The starting design is a 63-residue minibinder against the ATP-PPase domain of GMP synthase from Hamiltonella defensa.

Target: WTPRNIIDQTLSELKDQIGDDQVILGLSGGVDSAVTAILLHRAIGKSLTCVFVDNGLLRLNESQQVLNIFQDQFGLNIIHVSAANRFMNALKGIQDPEKKRKVIGRVFVDIFDEQAAKQKGVKWLAQGTIYTDLVESAASGTAKSHLIKSHHNVAGLPKEMKLGLIEPLKELFKDEVRQLGLELGLPNAMLHR

Starting binder: MSRRERSRARDRGTDAEQQRRRRAIRAQLFKYFGDPDDAVQVAMRLFGMSREQFDELLDYLSQ

The predicted pose of the binder on its target:
């Protein structure tokens, strides 16, 4: 096992699985989504579209750092959604923290499905899921969530509207993902997010 | 039918198609990732956010 061998194997598998299909990925500043994006970009190029939600958080330069690294250095196709006003407007008049959490979650989902629907012919949803995430999900015992498998189709959907799920990192631990990130050229600042 | 009218008719058909696609995508997101009544888990999975990252955003937007 080396980072180079895993990268090469992963790229080959992604090319075989995806072919010329279009893929959409939600992108954050975290290492898992970053490595996923770079692997997919190397495998399928412009067939990958990333959605980055700029929510106006005052972590100085974070949005610009993400854009500089991914668009300028790696050449990713990124849809940058400037959403600060959208979050603030959705939260107007809400004081209950539980309600705020649900509203924030809904704004993210609304943005994502809106952007995904604009991408003609999207057939795959990519995720930066790592092995630890899968183990923790299974251990939670949430029957509803557990019964919804990654390949389970929504009943009644036409085949052309069905999305598959791609999880290139699902067999990896966090330290292994960081090693891939280093080999792929991610800056140290992003490797430890 | 004028060129302008044909263009407007095409745009309206595209909007309706996008709304159907949006609903289909949303249904599948919740089927894959979470409880239909809990968008927090779905959002965290879609964007690869940790709970810490989500909680920081919640605190920021609550100020």
């Amino acid at each position: 096992w080396t980072p180079r061998n895993i990268i090469d194997q992963t790229l080959s598998e992604l090319k075989d699985q995806i072919g010329d299909d279009q893929v959409i990925l939600g992108l954050s500043g975290g290492v898992d989504s970053a490595v996923t994006a770079i692997l997919l970009h190397r495998a399928i190029g412009k067939s990958l579209t990333c959605v980055f939600v700029d929510n106006g958080l005052l972590r100085l330069n974070e949005s610009q750092q993400v854009l500089n690294i991914f668009q300028d250095q790696f050449g990713l196709n990124i849809i940058h959604v400037s959403a600060a006003n959208r979050f603030m407007n959705a939260l107007k008049g809400i004081q209950d923290p539980e309600k705020k959490r649900k509203v924030i979650g809904r704004v993210f989902v609304d943005i994502f499905d809106e952007q995904a629907a604009k991408q003609k012919g999207v057939k795959w949803l990519a995720q930066g899921t790592i092995y630890t995430d899968l183990v923790e999900s299974a251990a939670s015992g949430t029957a509803k969530s557990h019964l919804i498998k990654s390949h389970h189709n929504v009943a009644g959907l036409p085949k052309e509207m069905k999305l598959g799920l791609i999880e290139p990192l699902k067999e990896l631990f966090k330290d292994e993902v960081r090693q891939l990130g280093l080999e792929l050229g991610l800056p140290n600042a992003m490797l430890h997010r | 039918m004028s060129r302008r009218e044909r263009s407007r008719a095409r745009d309206r058909g595209t909007d309706a198609e996008q709304q159907r696609r949006r609903r289909a995508i949303r249904a599948q997101l919740f089927k894959y990732f979470g409880d239909p009544d809990d968008a927090v888990q779905v959002a965290m999975r879609l964007f690869g956010m940790s709970r810490e990252q989500f909680d920081e955003l919640l605190d920021y937007l609550s100020q």

All structures and binding outcomes here are computational estimates, and none has been measured.

The binder touches the target mainly through three helices. Helix 2 lies along target D110 to A117 and M161 to L165, mixing salt bridges with nonpolar contacts. Helix 3 crosses target G105 to F112 and sets binder F47 among target V51, V53, F108 and F112. Helix 4 runs past target R101 and I104 toward F87 and L91. Mutations always refer to the binder, and the starting design is the first lead.

## Trial 1

The A27G, R45L, L58I variant is predicted to lose affinity. Binder R45 gives up a hydrogen bond to target T129 and a salt bridge to E167, while leucine only rests against target Q127 and K144. Binder I58 loses touch with target K100, and G27 makes no steady contact. Lost polar bonds or a glycine-weakened helix could be responsible.

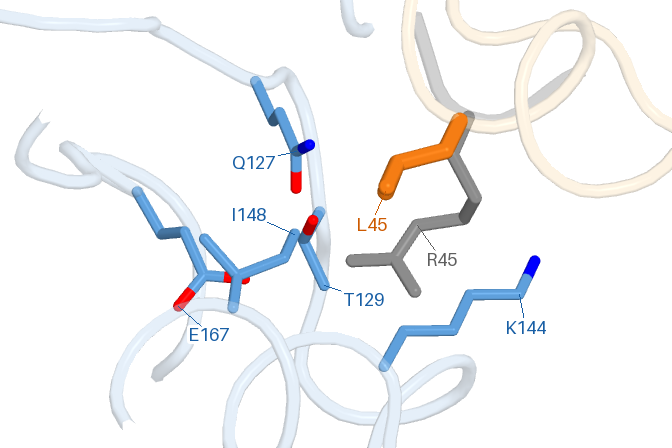
R45L near target Q127, T129, K144 and E167, with the old side chain gray, the new one orange and target residues blue. In every panel, a dashed line is a polar contact in that particular model; the text goes by what most predictions agree on, which may be fewer bonds.

## Trial 2

Modeled next are K31E, A39S and D55E, which appear to enhance binding. Binder S39 keeps alanine's contacts with target G105 and R106 and adds hydrogen bonds to the backbone of K102 and R106. Binder E31 trades target H152 for the oppositely charged K149, and E55 preserves the salt bridge to target R101. Any of these could contribute, and all three enter the current lead.

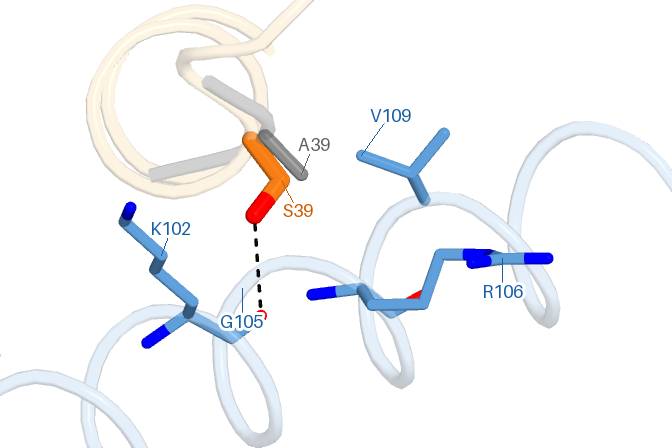
A39S beside target K102, G105, R106 and V109.

## Trial 3

Consider R22N with I25K, which tends to worsen predicted binding. Binder R22 pairs with target D110, D113 and E114, whereas asparagine only grazes H151 in a shifted pose. Binder I25 sits against target D113, A116, A117 and L163, but lysine finds no steady partner. The pair likely undermines both the charged and nonpolar footing of helix 2.

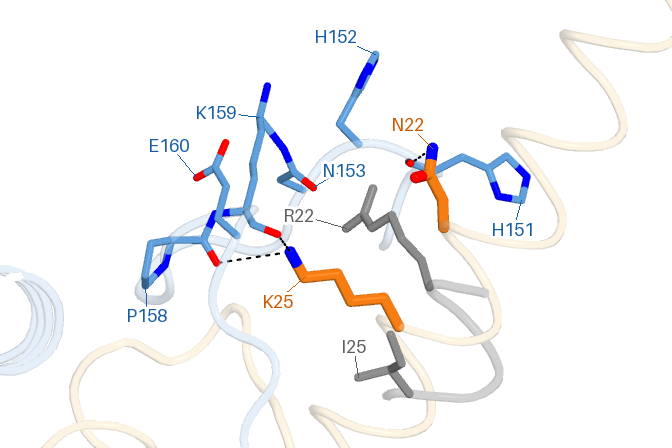
I25K and R22N near target H151 to N153 and P158 to E160, with the old binder laid onto the new pose.

## Trial 4

The Q28F, Q53W, E55W variant suffers a large loss of predicted affinity. Binder F28 reaches target L125, H152 and L163, but cannot make glutamine's hydrogen bonds to the backbone of M161 and L163. Binder W55 lies on target R101 without a salt bridge, and W53 picks up target L57. The added aromatic surface seems a poor exchange for those polar bonds.

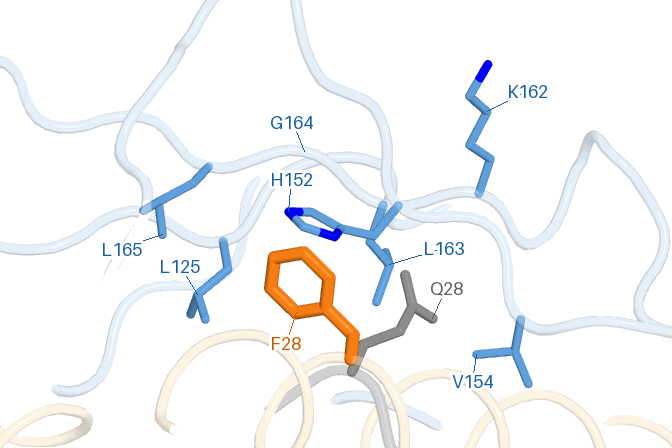
Q28F among target L125, H152, V154 and K162 to L165.

## Trial 5

Here the model carries R21K and M49A, which appear to impair binding. Binder K21 still touches target A117 but drops arginine's hydrogen bonds to the backbone of A117 and Q119. Binder A49 no longer reaches target F108 as methionine does. Either loss could matter.

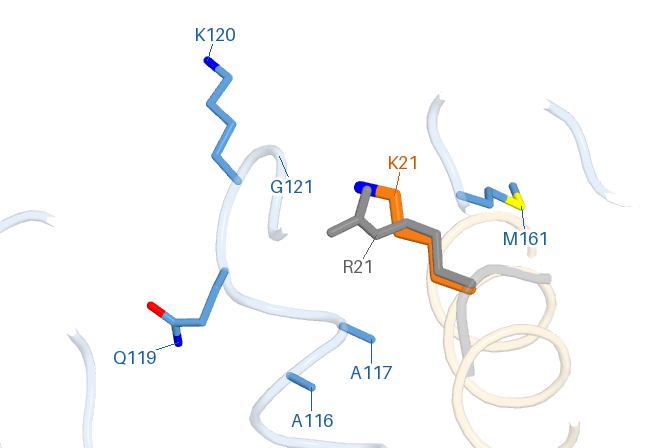
R21K near target A116, A117, Q119 and K120.

## Trial 6

Take Q53M with L61K, which is expected to weaken binding. Binder L61 nestles against target F87, L91 and I104, while lysine holds no steady contact, plausibly because its charge is unsuited to that nonpolar patch. Binder M53 gains target G29, G30 and R193, apparently without making up the difference.

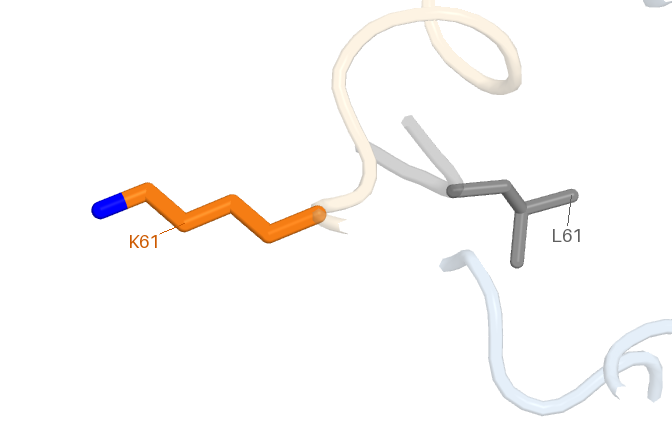
L61K with the old binder laid onto the new pose and no target residue close enough to draw.

## Trial 7

The Q28N, V40A variant gains predicted affinity. Binder N28 keeps the hydrogen bonds to the backbone of target M161 and L163, though it lets go of V154 and L157. Binder A40 touches target R101 as valine does. Nearby, binder L29 and Y32 gain contact with target L125, so the smaller side chains may let the helices settle closer. Both mutations join the current lead.

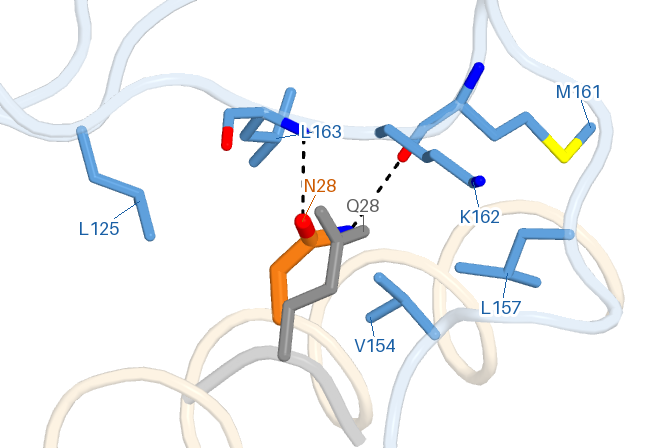
Q28N near target V154, L157 and M161 to L163.

## Trial 8

This model contains F33W and R45S, which appear to impair binding severely. Binder W33 retains target Q127 and L165, adding L125 and a hydrogen bond to Q127. Binder R45 by now makes only a backbone hydrogen bond with target Q127, and serine keeps it. These contacts do not explain the drop.

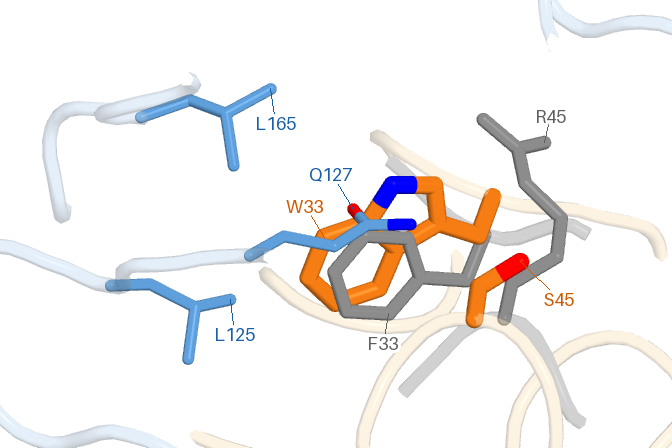
F33W and R45S beside target L125, Q127 and L165.

## Trial 9

Consider A24L, V42G and E56M, which worsen predicted binding sharply. Binder L24 touches target M161 just as alanine does, while G42 and M56 nearly lose target V109 and L57, respectively. The contact changes are modest for so large a loss, and glycine may also destabilize helix 3.

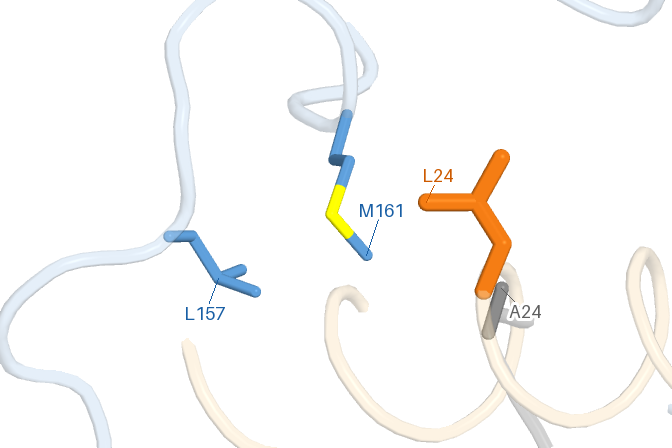
A24L next to target L157 and M161.

## Trial 10

The Q18M, R45K variant is predicted to keep its affinity. Binder M18 rests on target A117 and K118, which glutamine only brushes. Binder K45 retains the backbone hydrogen bond with target Q127 and remains long and positive. The extra contact brings no evident gain, and the current lead stands.

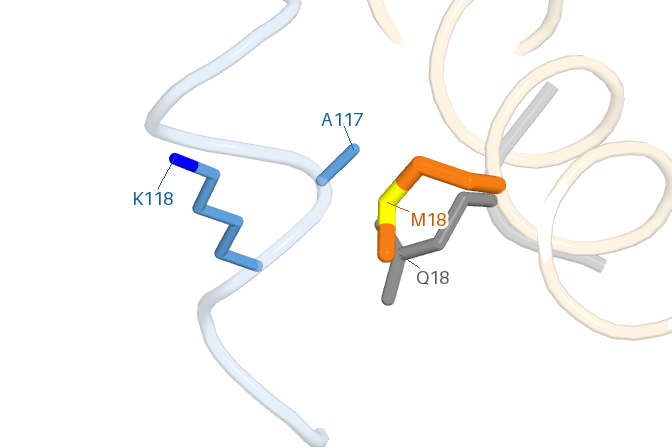
Q18M beside target A117 and K118.

## Trial 11

Modeled here are R22F, D35Y and A43Q, which appear to impair binding greatly. The variant cannot be placed reliably on the target, so its contacts are unknown. Phenylalanine cannot form binder R22's salt bridges to target D113 and E114, and glutamine may crowd the spot where binder A43 meets target G105 and F108. Binder D35, in a loop, has no steady contact to lose.

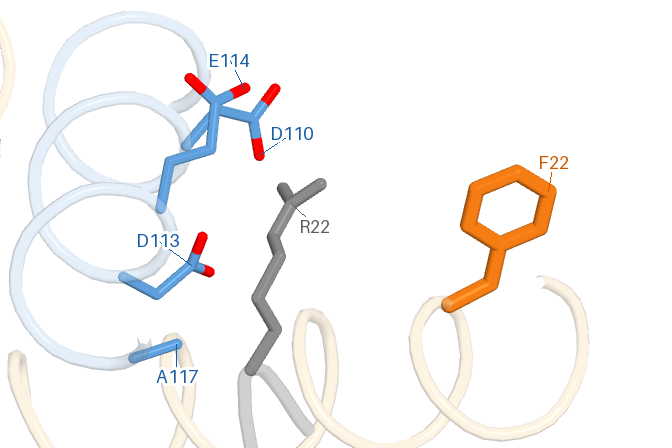
R22F near target D110, D113, E114 and A117, with the variant laid onto the earlier design's pose.

## Trial 12

Take I25N with Y32F, which is expected to make binding much weaker. The pose shifts, and binder N25 leaves target D113 and A116, only skimming L163. Binder Y32 lies against target L125 and L163 to L165 and hydrogen-bonds to the L163 backbone, whereas F32 touches target I148 instead. Losing the tyrosine hydroxyl or the nonpolar isoleucine could unseat helix 2, whose R22 salt bridges also disappear.

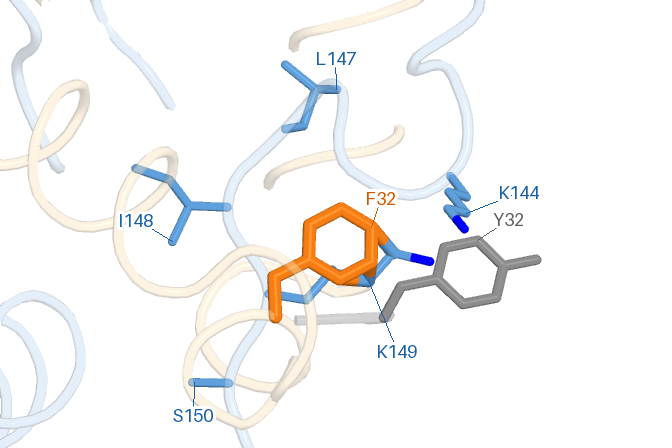
Y32F near target K144 and L147 to S150, with the old binder laid onto the new pose.

## Trial 13

The R22D, L46W, E55K variant loses much of its predicted affinity. It adopts a different pose, in which binder W46 extends beyond leucine's partner, target F112, to V109, L125 and V154. Binder D22 and K55 both lose their salt bridges and hold no steady contact. Each now matches the charge of its former partners, target D113 and E114 for one and R101 for the other, so repulsion is a likely factor.

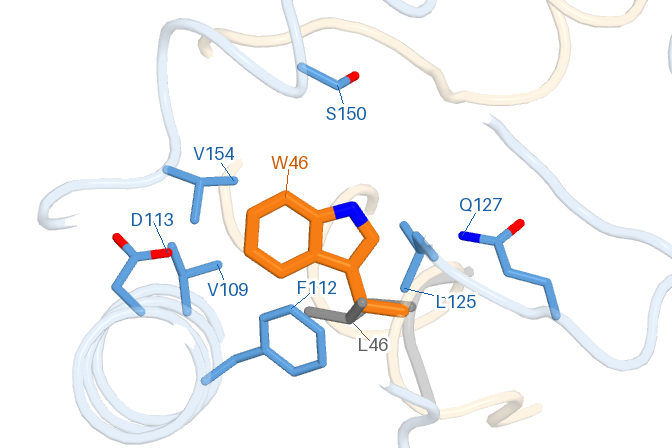
L46W among target V109, F112, L125 and V154.

## Trial 14

This model combines L29I, Y32R and S39P, which appear to leave binding about unchanged. Binder R32 moves onto target V154 and K162 yet keeps the hydrogen bond to the L163 backbone, suggesting that this bond matters more than the ring. Binder I29 holds target F112 but loses L125. Binder P39 sits against target K102, G105 and R106 without serine's hydrogen bond. None is carried forward.

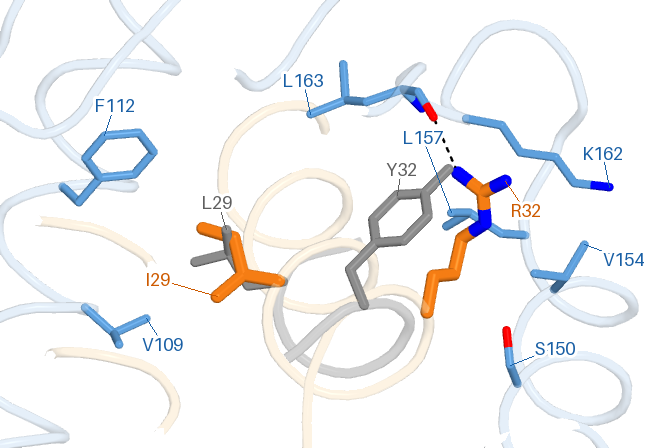
Y32R and L29I near target F112, V154, K162 and L163.

## Trial 15

Consider F47V with F54L, which tends to worsen predicted binding. Binder V47 keeps the backbone hydrogen bond with target S28 and contact with F108, but loses G26, V51, V53 and F112. Binder L54 stays on target R101 and loses I104. The smaller side chains probably leave nonpolar space unfilled.

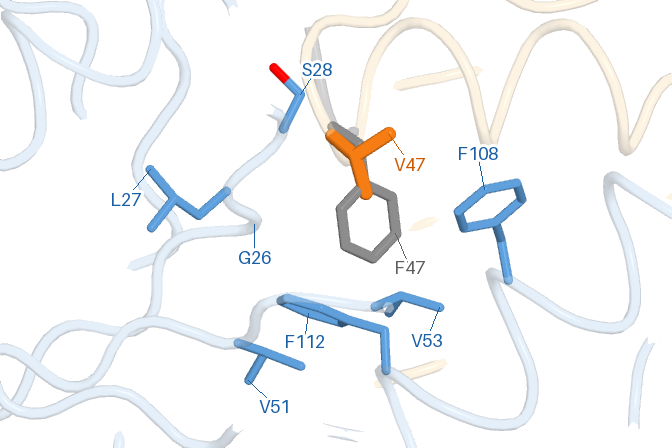
F47V among target S28, V51, V53, F108 and F112.

## Trial 16

The Q18L, F33Q, E56Q variant shows a steep fall in predicted affinity. The pose shifts, taking binder position 33 from target Q127 and L165 to H146, and position 18 to target W1. Binder Q56 loses target L57. Replacing a ring with a polar amide beside target L165 may loosen helix 2, though the mutations are not tested separately.

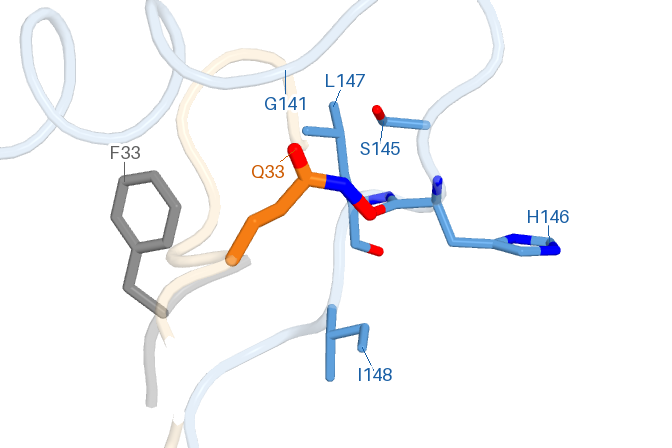
F33Q near target S145 to I148, with the old binder laid onto the new pose.

## Trial 17

Modeled here are E31A, L58F and S62T, which appear to have little effect on binding. Binder A31 exchanges target K149 and V154 for S150, with which it forms a backbone hydrogen bond. Binder F58 keeps leucine's partners and adds target P97, while T62 touches target K100 without serine's hydrogen bond. Gains and losses may cancel, and the current lead stays.

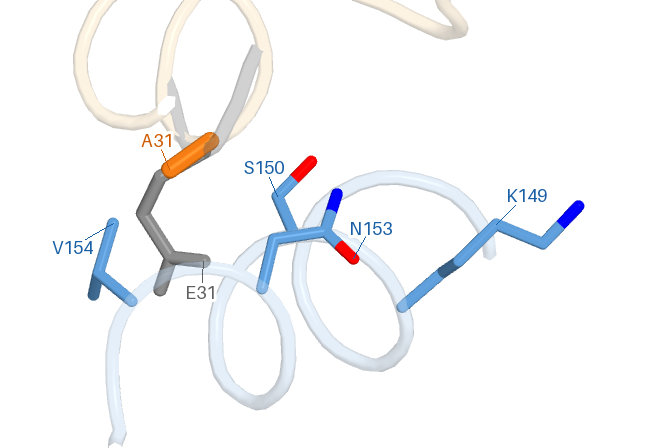
E31A near target K149, S150, N153 and V154.

## What the target wants

The best design is the lead from trial 7, carrying Q28N, K31E, A39S, V40A and D55E. Its interface is confidently modeled, and it is predicted to bind better than the starting design.

Final binder: MSRRERSRARDRGTDAEQQRRRRAIRANLFEYFGDPDDSAQVAMRLFGMSREQFEELLDYLSQ

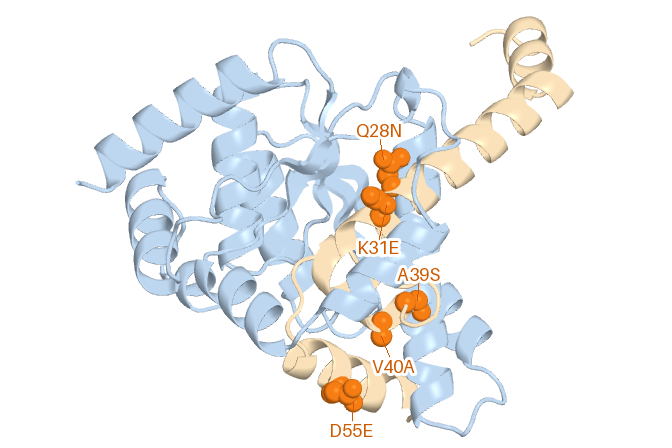
The final complex, with the target pale blue, the binder pale orange and side chains that differ from the start as orange spheres.

Every trial combines mutations, so preferences at single positions are inferences. The predictions favor a nonpolar core, with binder F47 filling the pocket lined by target V51, V53, F108 and F112, M49 on target F108, F54 on target I104, and L61 against target F87 and L91. On helix 2 they favor isoleucine at binder position 25 and phenylalanine at 33.

Around that core they favor complementary charges: binder R22 facing target D113 and E114, and an acid at binder position 55 facing target R101. The target backbone at M161 and L163 suits hydrogen-bond donors, namely a compact amide at binder position 28 and tyrosine or arginine at 32. Small side chains suit binder positions 39, 40 and 43, and arginine or lysine suits 45. Binder positions 31 and 58 seem to allow some variation.

The predictions disfavor reversing those charges, putting polar residues on the nonpolar patches, shrinking the core aromatics, placing glycine within helices, and trading hydrogen bonds or salt bridges for bulk.